The starting design is a 78-residue helical minibinder that rests against its target, a globin from Branchiostoma, mainly through its third and fourth helices. All structures and binding changes here are computational predictions, not observations.

Target sequence: MGANMGCSNSKKMSHESESANSGDSTPPKSSTPSALDERLPLTQKQKFLLLKSWKGVARQISQCGKTMLIRLFKDDPQLMAVFNQKFRHLRERDADVLYQDAILDAHAATVMEALHEAITHLDDSVFVMKVLHDVGKMHQRYNVDPSVFLKVEKPFLTAVSEVLGDRYTKNMEEIYTITIKFILATLSEGATMELTEDEQKNLGRLWRPPGRVHKFVRPEKVAAIVDAQSEENGVH

Starting binder sequence: MAVSMEELVARINDADDEESLELVREQLREKPVSSEEEAERFALELAELAREVGLSGFIIFELFLVIMDEAEEQLRRQ

Here is the predicted structure of the unmutated complex.
């Protein structure tokens, strides 16, 4: 783990003086309250590269999430013991069937929305920590061992590598590794935190995807919604 | 009284999140499962229809968890 962080030669070149030439217009005021900087040792250049790369992942976010979860469950059959009866249908395992499964789709989408929200807000430490802690706390509902989050690292990196292809360079692997280690450690923290009475009562709602729409629309009615928007825009 | 899967999804679509969870619990109380396999088939059918009609992945997964929790309790009482 530490070897990947110590092997970045780009950090030894000019990046050790990055505060002077990073192009970040904000002075390094985070030196005063720098909790996230200590937990997420990414330079501003690395954060920029991460966000740029993540746009590619986000275009295929559902596929990436499904790949990650399928690999996680295959890598650790004991994880299924925690969700045993809830995910047993996945053990039968033709990859084409797994990628079509509506339950796996649903969970993968939720997981990737949480990851997306964290990755796209890394400069807002209060927000990111709250999201990740809340998601971690929500897993206490399912008796998930906090150490399980650490097992997500390799499946995540593999899924991202498959989406990005040749764009998954050694430099990007280092950046994603630093990022996912922070995320998984923070989730694990949340899974061990004591819950307030209010949190216990609202455990399933501590975090929700932004802008969620809960609407029943039969496939044949989707065209009517599209036609209404096209009429407003004047395009068909 | 148990309703069709299509009617259940339609009611879920008209409900807020808490009502949706309770609708599923009520459906299972009206038509209990006799096995884990039956519970899984119910959950998968609901999830597939809900996905087709555009319910979010978040609520679909939460409904799945409620179904499996209710089914586990029902089977424990046997």
């Amino acid at each position: 783990m530490g070897a990947n962080m110590g092997c970045s030669n780009s950090k030894k070149m000019s990046h050790e003086s990055e505060s002077a030439n990073s192009g970040d217009s904000t002075p390094p005021k985070s030196s005063t309250p720098s909790a996230l900087d200590e937990r997420l040792p990414l330079t501003q250049k690395q954060k920029f590269l991460l966000l740029k790369s993540w746009k590619g992942v986000a275009r295929q976010i559902s596929q990436c999430g499904k790949t990650m979860l399928i690999r996680l469950f295959k890598d650790d059959p004991q994880l299924m013991a925690v969700f045993n009866q809830k995910f047993r249908h996945l053990r039968e395992r033709d990859a084409d069937v797994l990628y079509q499964d509506a339950i796996l789709d649903a969970h993968a989408a939720t997981v990737m929305e949480a990851l997306h929200e964290a990755i796209t807000h890394l400069d807002d430490s209060v927000f990111v920590m709250k999201v990740l802690h809340d998601v971690g706390k929500m897993h206490q509902r399912y008796n998930v061992d906090p150490s399980v989050f650490l097992k997500v690292e390799k499946p995540f990196l593999t899924a991202v590598s498959e989406v990005l292809g040749d764009r998954y360079t050694k430099n990007m692997e280092e950046i994603y590794t630093i990022t996912i280690k922070f995320i998984l450690a923070t989730l694990s923290e949340g899974a061990t935190m004591e819950l307030t009475e209010d949190e216990q009562k609202n455990l399933g709602r501590l975090w929700r995807p932004p802008g969620r729409v809960h609407k029943f629309v039969r496939p044949e009615k989707v065209a009517a919604i599209v036609d209404a928007q096209s009429e407003e825009n004047g395009v068909h | 009284m148990a309703v069709s899967m299509e009617e259940l999804v339609a009611r879920i679509n008209d409900a807020d999140d808490e009502e949706s969870l309770e609708l599923v619990r009520e459906q299972l109380r009206e038509k209990p499962v006799s096995s884990e396999e039956e519970a899984e088939r119910f959950a998968l059918e609901l999830a597939e229809l809900a996905r087709e009609v555009g319910l979010s992945g978040f609520i679909i997964f939460e409904l799945f968890l409620v179904i499996m929790d209710e089914a586990e309790e029902q089977l424990r009482r046997q």

On binder helix 4, F61 lies against target F87, I103, A106 and H107, with F64 nearby. On helix 3, R51 forms a salt bridge with target D105, and E36 forms another with target R88. Each mutant is built from the working design, the best so far, and compared with it. Substitutions are always in the binder, and residues numbered above 78 are the target's.

## Mutant 1

Q: Would you expect L55→H and F64→W to loosen the binder's hold?

A: Yes, the predicted hold loosens. W64 keeps the phenylalanine's neighbours and adds a hydrogen bond to the backbone of target K86. In the loop, however, H55 only grazes target H214, where leucine packed. The starting design stays.

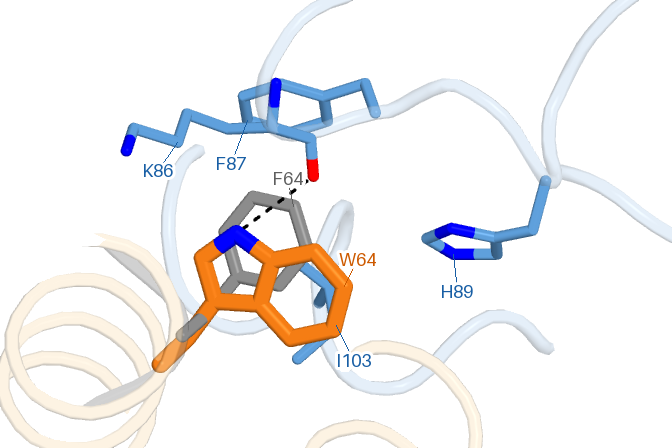
F64→W, with the old side chain gray, the new one orange, and target K86, F87, H89 and I103 blue. Throughout, dashed lines are the polar contacts of just the one model drawn; a bond that most other predictions lack is treated as absent in the text.

## Mutant 2

Q: Do I60→F and M68→L confer improved recognition of the target?

A: No, modelled recognition worsens. On helix 4, the larger F60 still meets only target A106, while position 68 trades target K86 for I103. The binder sits differently, perhaps to accommodate the new shapes, and the pair is dropped.

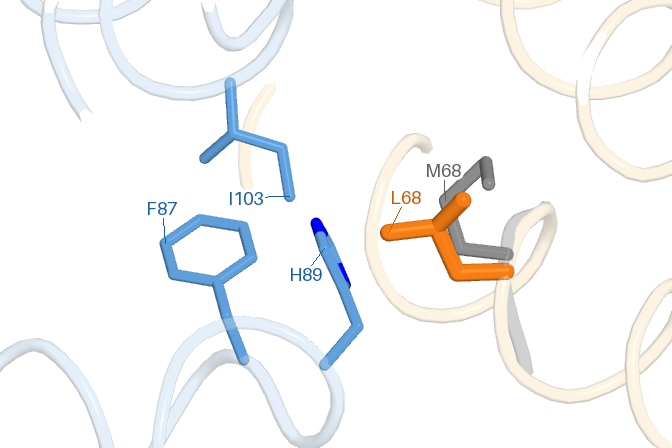
M68→L near target F87, H89 and I103, with the old binder laid onto the new pose.

## Mutant 3

Q: Does the mutant with R51→D and F64→L bind less well than the working design?

A: Yes, less well, the model predicts. R51 reached target D105, A102 and the Q100 backbone, whereas the short, negative aspartate finds no lasting partner. In a different pose, L64 keeps target I103 but loses K86 and H89. Neither is kept.

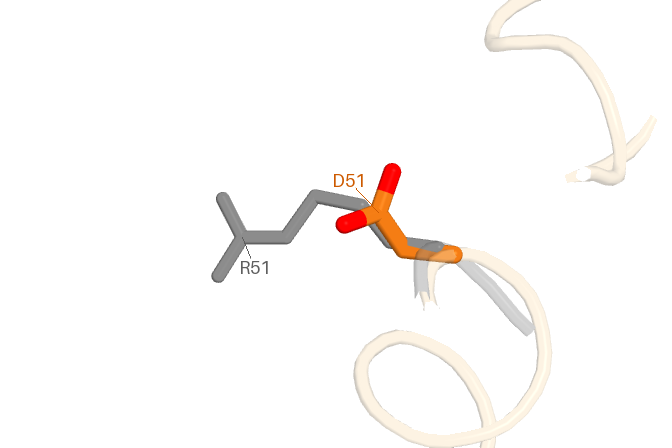
R51→D, with the old binder laid onto the new pose and no target residue close enough to draw.

## Mutant 4

Q: Please excuse the basic question, but what do D17→S and R51→K do to affinity?

A: They reduce predicted affinity and are discarded. Serine removes the helix 2 charge that paired with target R208 and R212, and lysine offers fewer hydrogen bonds than arginine. The mutant cannot be placed reliably, so these explanations are tentative.

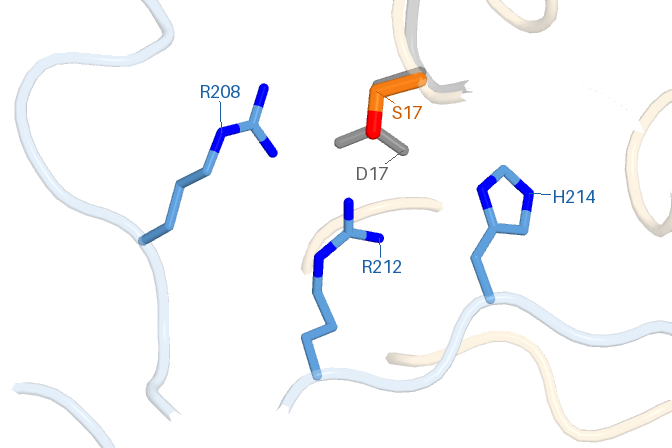
D17→S near target R208, R212 and H214, with the mutant laid onto the earlier pose.

## Mutant 5

Q: Is N13→R with E40→D a neutral change as far as binding goes?

A: No, it is predicted to be highly beneficial. Both old residues only brushed the target. Now R13 on helix 1 rests on target F216, and D40 on helix 3 forms a salt bridge with target R88, although binder L44 leaves H89. A second acid beside R88 may help, but the two effects cannot be separated. This becomes the working design.

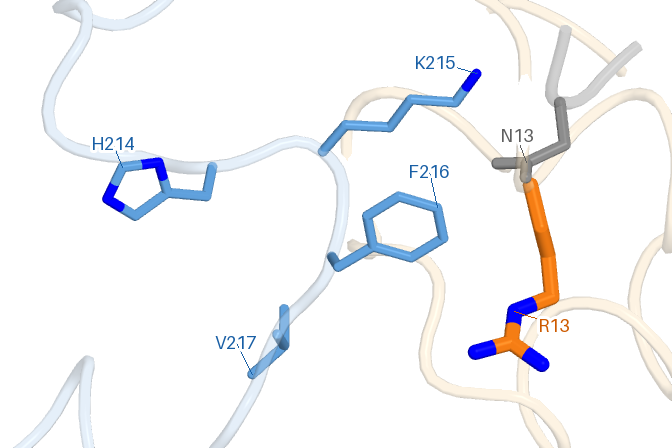
N13→R beside target H214, K215, F216 and V217.

## Mutant 6

Q: Would you expect L44→V and E62→Q to loosen the hold?

A: No, the computed hold tightens. On helix 3, the smaller V44 meets target H89, whereas leucine had settled on I103. On helix 4, Q62 gives up a salt bridge to target R208, and M68 leaves K86. The pose shifts, possibly to a fit that outweighs those losses. Both substitutions are carried forward.

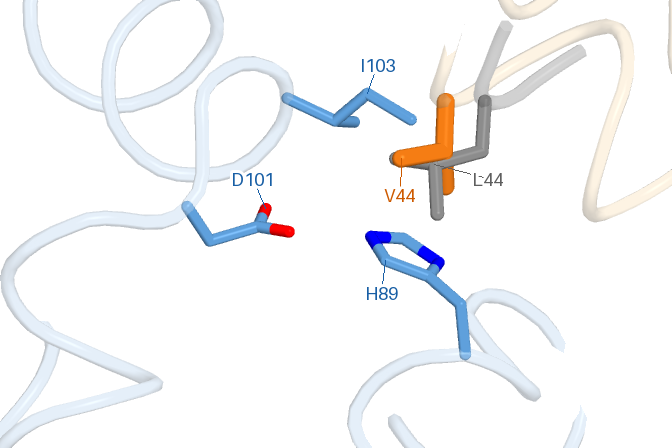
L44→V beside target H89, D101 and I103.

## Mutant 7

Q: Do E48→K and F61→Y improve recognition?

A: No, predicted recognition worsens sharply. F61 nestled among target F87, I103, A106 and H107, but Y61 merely skims I103 in a shifted pose. Its hydroxyl may be hard to bury there. K48 on helix 3 also loses a faint contact with target A102. Both are dropped.

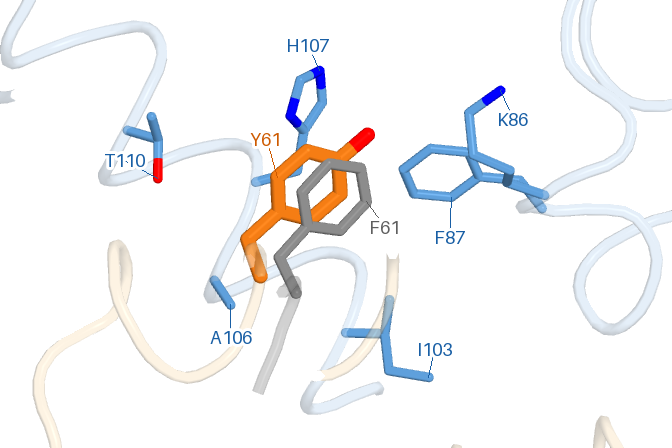
F61→Y with target F87, I103, A106 and H107.

## Mutant 8

Q: Does the mutant with E18→P and R51→F bind less well than the working design?

A: Yes, its modelled binding is weaker. P18 on helix 2 touches target R205 without glutamate's salt bridge. F51 packs broadly, reaching target F216 and R218, but forfeits the D105 bridge and Q100 hydrogen bond. Packing seems a poor replacement for these polar links, and neither substitution stays.

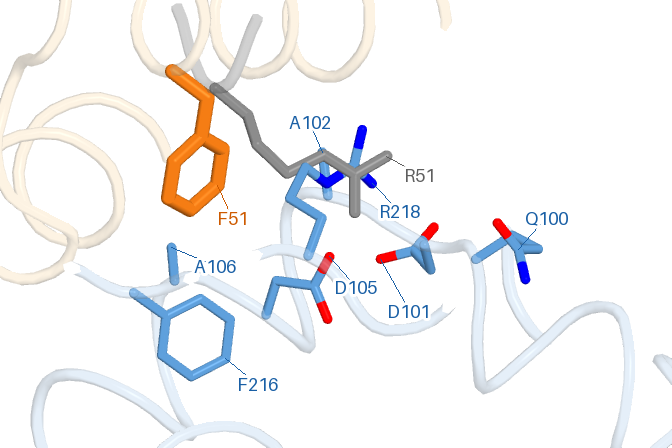
R51→F with target Q100, A102, D105, F216 and R218.

## Mutant 9

Q: Another basic question: what do A43→V and Q62→E do to affinity?

A: They lower it in the model. V43 on helix 3 presses closer to target I103, and E62 regains its bridge to R208, but binder F61 loses I103. Valine may be crowding out the ring. The working design stands.

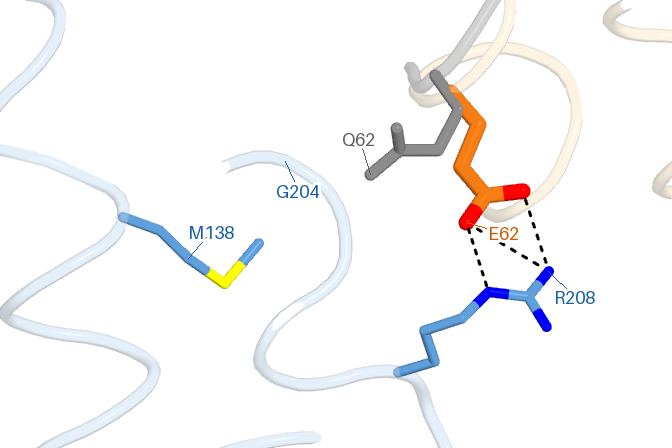
Q62→E near target M138, G204 and R208.

## Mutant 10

Q: Is R13→A with E18→M neutral for binding?

A: Yes, it is predicted to be roughly neutral. R13 has no stable partner in the working design, so alanine probably costs little. M18 replaces the salt bridge to target R205 with packing, and new contacts elsewhere with target K221, V222 and I225 may compensate. The pair is not adopted.

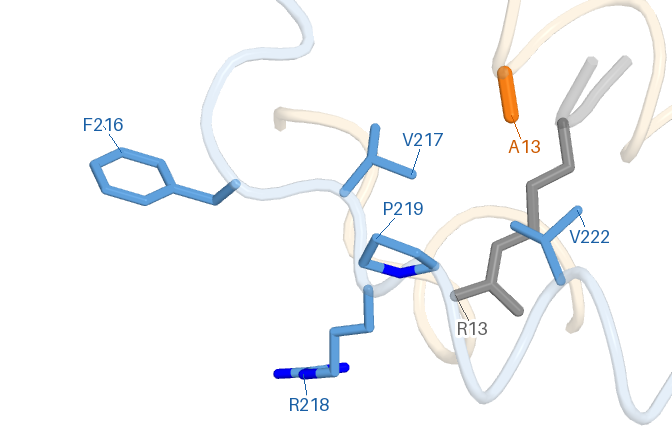
R13→A near target F216, V217 and V222.

## Mutant 11

Q: Would you expect R13→L and E48→L to loosen the hold?

A: Yes, the modelled hold loosens. L13 brushes target R212, and L48 sits more firmly on A102 than glutamate did. The shifted binder gains polar links to R212, but its R51 loses the hydrogen bond to target Q100, which may matter more. Neither is retained.

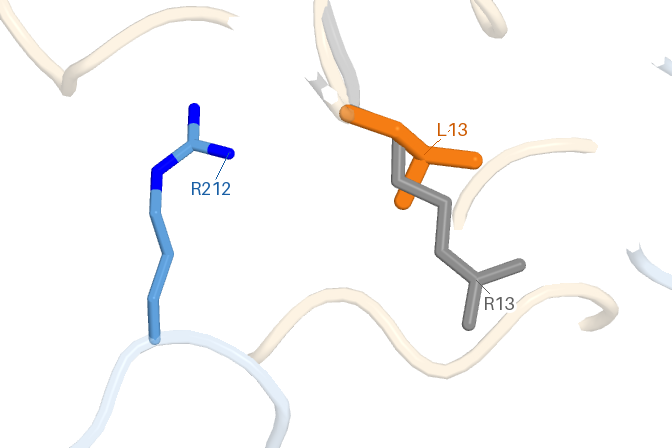
R13→L near target R212, with the old binder laid onto the new pose.

## Mutant 12

Q: Do D17→N and A47→I confer better recognition?

A: No, computed recognition is much worse. Uncharged N17 loses the salt bridge to target R208. On helix 3, I47 touches target A102 as well as I103, and its bulk may drive the accompanying shift in pose. Both are discarded.

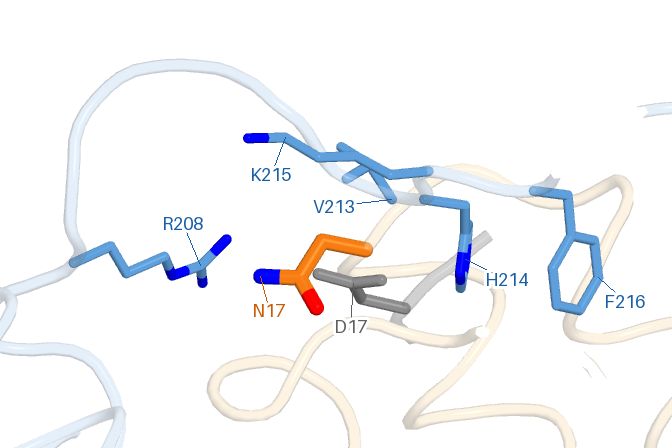
D17→N near target R208, H214 and K215.

## Mutant 13

Q: Does the mutant with E48→R and Q62→R bind less well than the working design?

A: Yes, it is predicted to. Like the residues they replace, both arginines hardly reach the target, and the pose shifts. The contacts offer no clear cause, though R62 brings positive charge near target R205. The working design is unchanged.

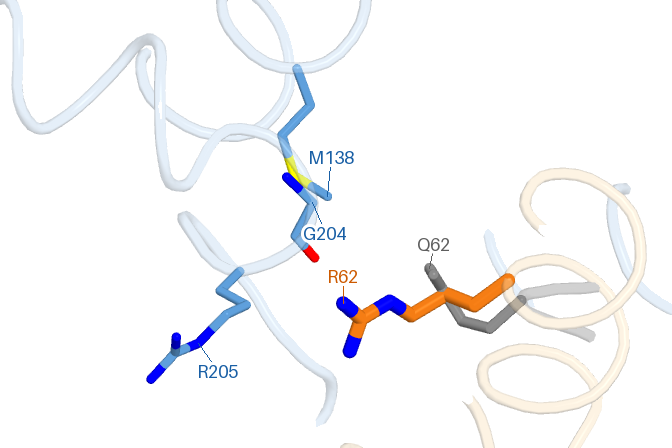
Q62→R near target M138, G204 and R205.

## Mutant 14

Q: Put simply, what do E48→Q and F61→A do to affinity?

A: They greatly reduce predicted affinity. A61 retains only I103 of the ring's target partners, probably leaving a hydrophobic gap. The binder adopts another pose, with Q48 against target V217. Neither goes forward.

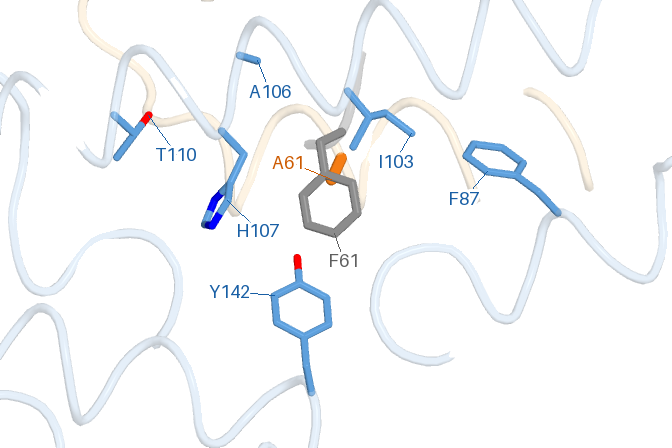
F61→A with target F87, I103, A106 and H107.

## Mutant 15

Q: Is E18→K with R51→L a neutral change?

A: No, the model finds it strongly detrimental. K18 reverses the charge that paired with target R205 and loses contact. In a shifted pose, L51 touches target A102, F216 and R218 but cannot reproduce arginine's bonds to D105 and Q100. The pair is dropped.

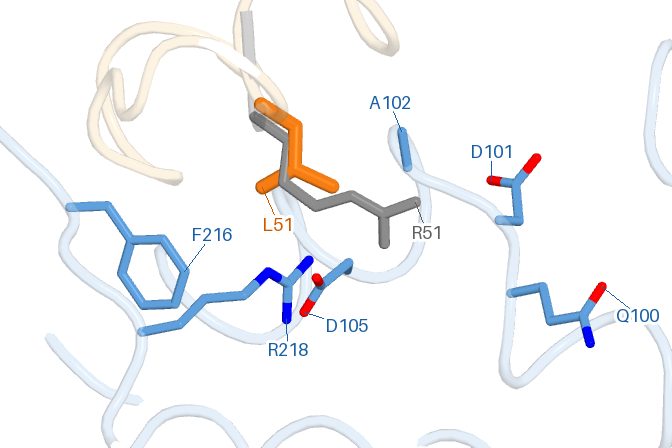
R51→L with target Q100, A102, D105, F216 and R218.

## Mutant 16

Q: Would you expect E36→D and R51→I to loosen the hold?

A: Yes, the predicted hold is far looser. D36 preserves the bridge to target R88, while I51 keeps only A102, making it the likelier cause. As the pose shifts, binder V44 and A47 also lose their packing on target H89 and I103. Neither substitution is kept.

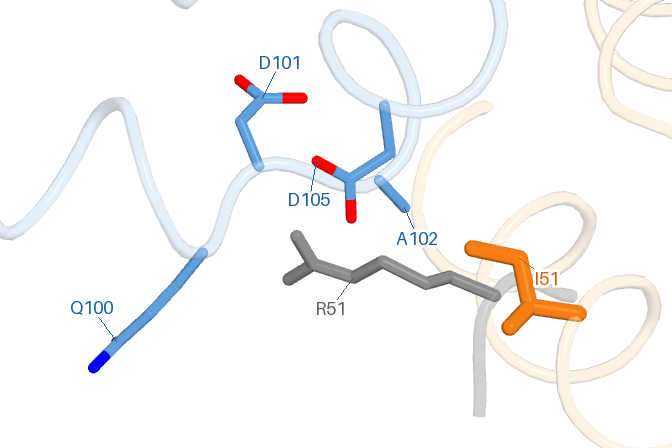
R51→I with target Q100, D101, A102 and D105.

## Mutant 17

Q: Do F61→W and M68→Q improve recognition?

A: Yes, predicted recognition improves. W61 keeps the phenylalanine's partners and adds target K86 and T110 as the pose shifts. M68 only grazed target R88, whereas Q68 hydrogen-bonds to both the side chain and backbone of K86. The broader ring and the amide may each contribute, and both are kept.

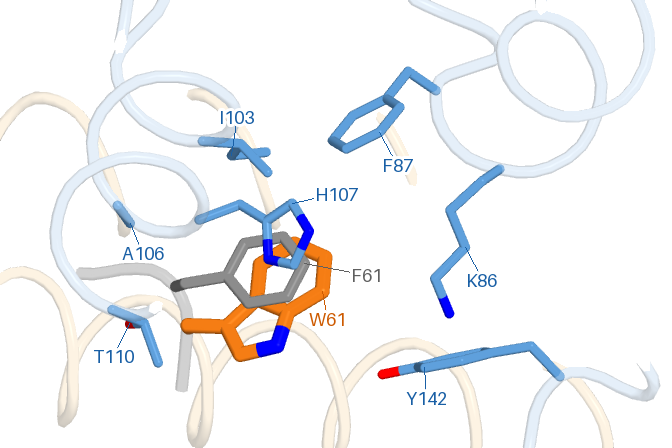
F61→W among target K86, F87, I103, A106, H107 and T110.

## What the predictions favor

The best design is mutant 17, which carries N13→R, E40→D, L44→V, F61→W, E62→Q and M68→Q. Its interface is modelled with confidence, and it is predicted to bind far better than the start.

Final binder sequence: MAVSMEELVARIRDADDEESLELVREQLREKPVSSEEEADRFAVELAELAREVGLSGFIIWQLFLVIQDEAEEQLRRQ

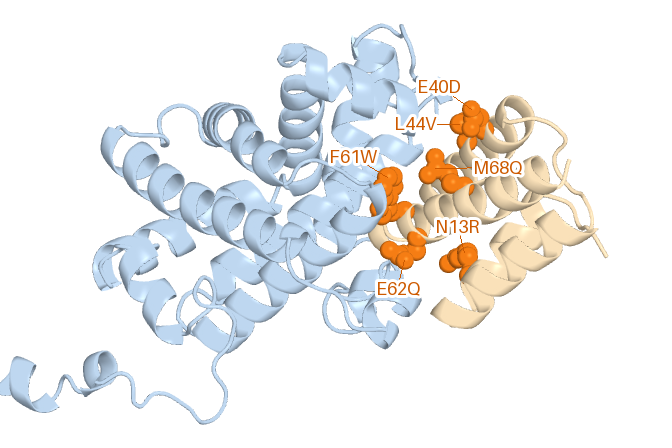
The final complex, with the target pale blue, the binder pale orange and side chains that differ from the start as orange spheres.

Because substitutions came in pairs, lessons about single positions are inferences. The predictions favor a large hydrophobic ring at binder position 61, tryptophan or phenylalanine, against target F87, I103, A106 and H107. Around it, the best design has compact side chains at 43, 44 and 47, hydrophobic I60 and F64, and a glutamine at 68 that bonds to target K86.

They also favor matched charges: arginine at binder position 51 for target D105 and the Q100 backbone, acids at 36 and 40 for target R88, and aspartate at 17 for target R208. Glutamate at 18 suits target R205, though methionine appears tolerated. The changes to avoid are tyrosine or alanine at 61, added bulk at 43 or 47, loss of the acid at 17, positive charge near target R205, and replacement of R51, since every mutant lacking that arginine is predicted to bind less well.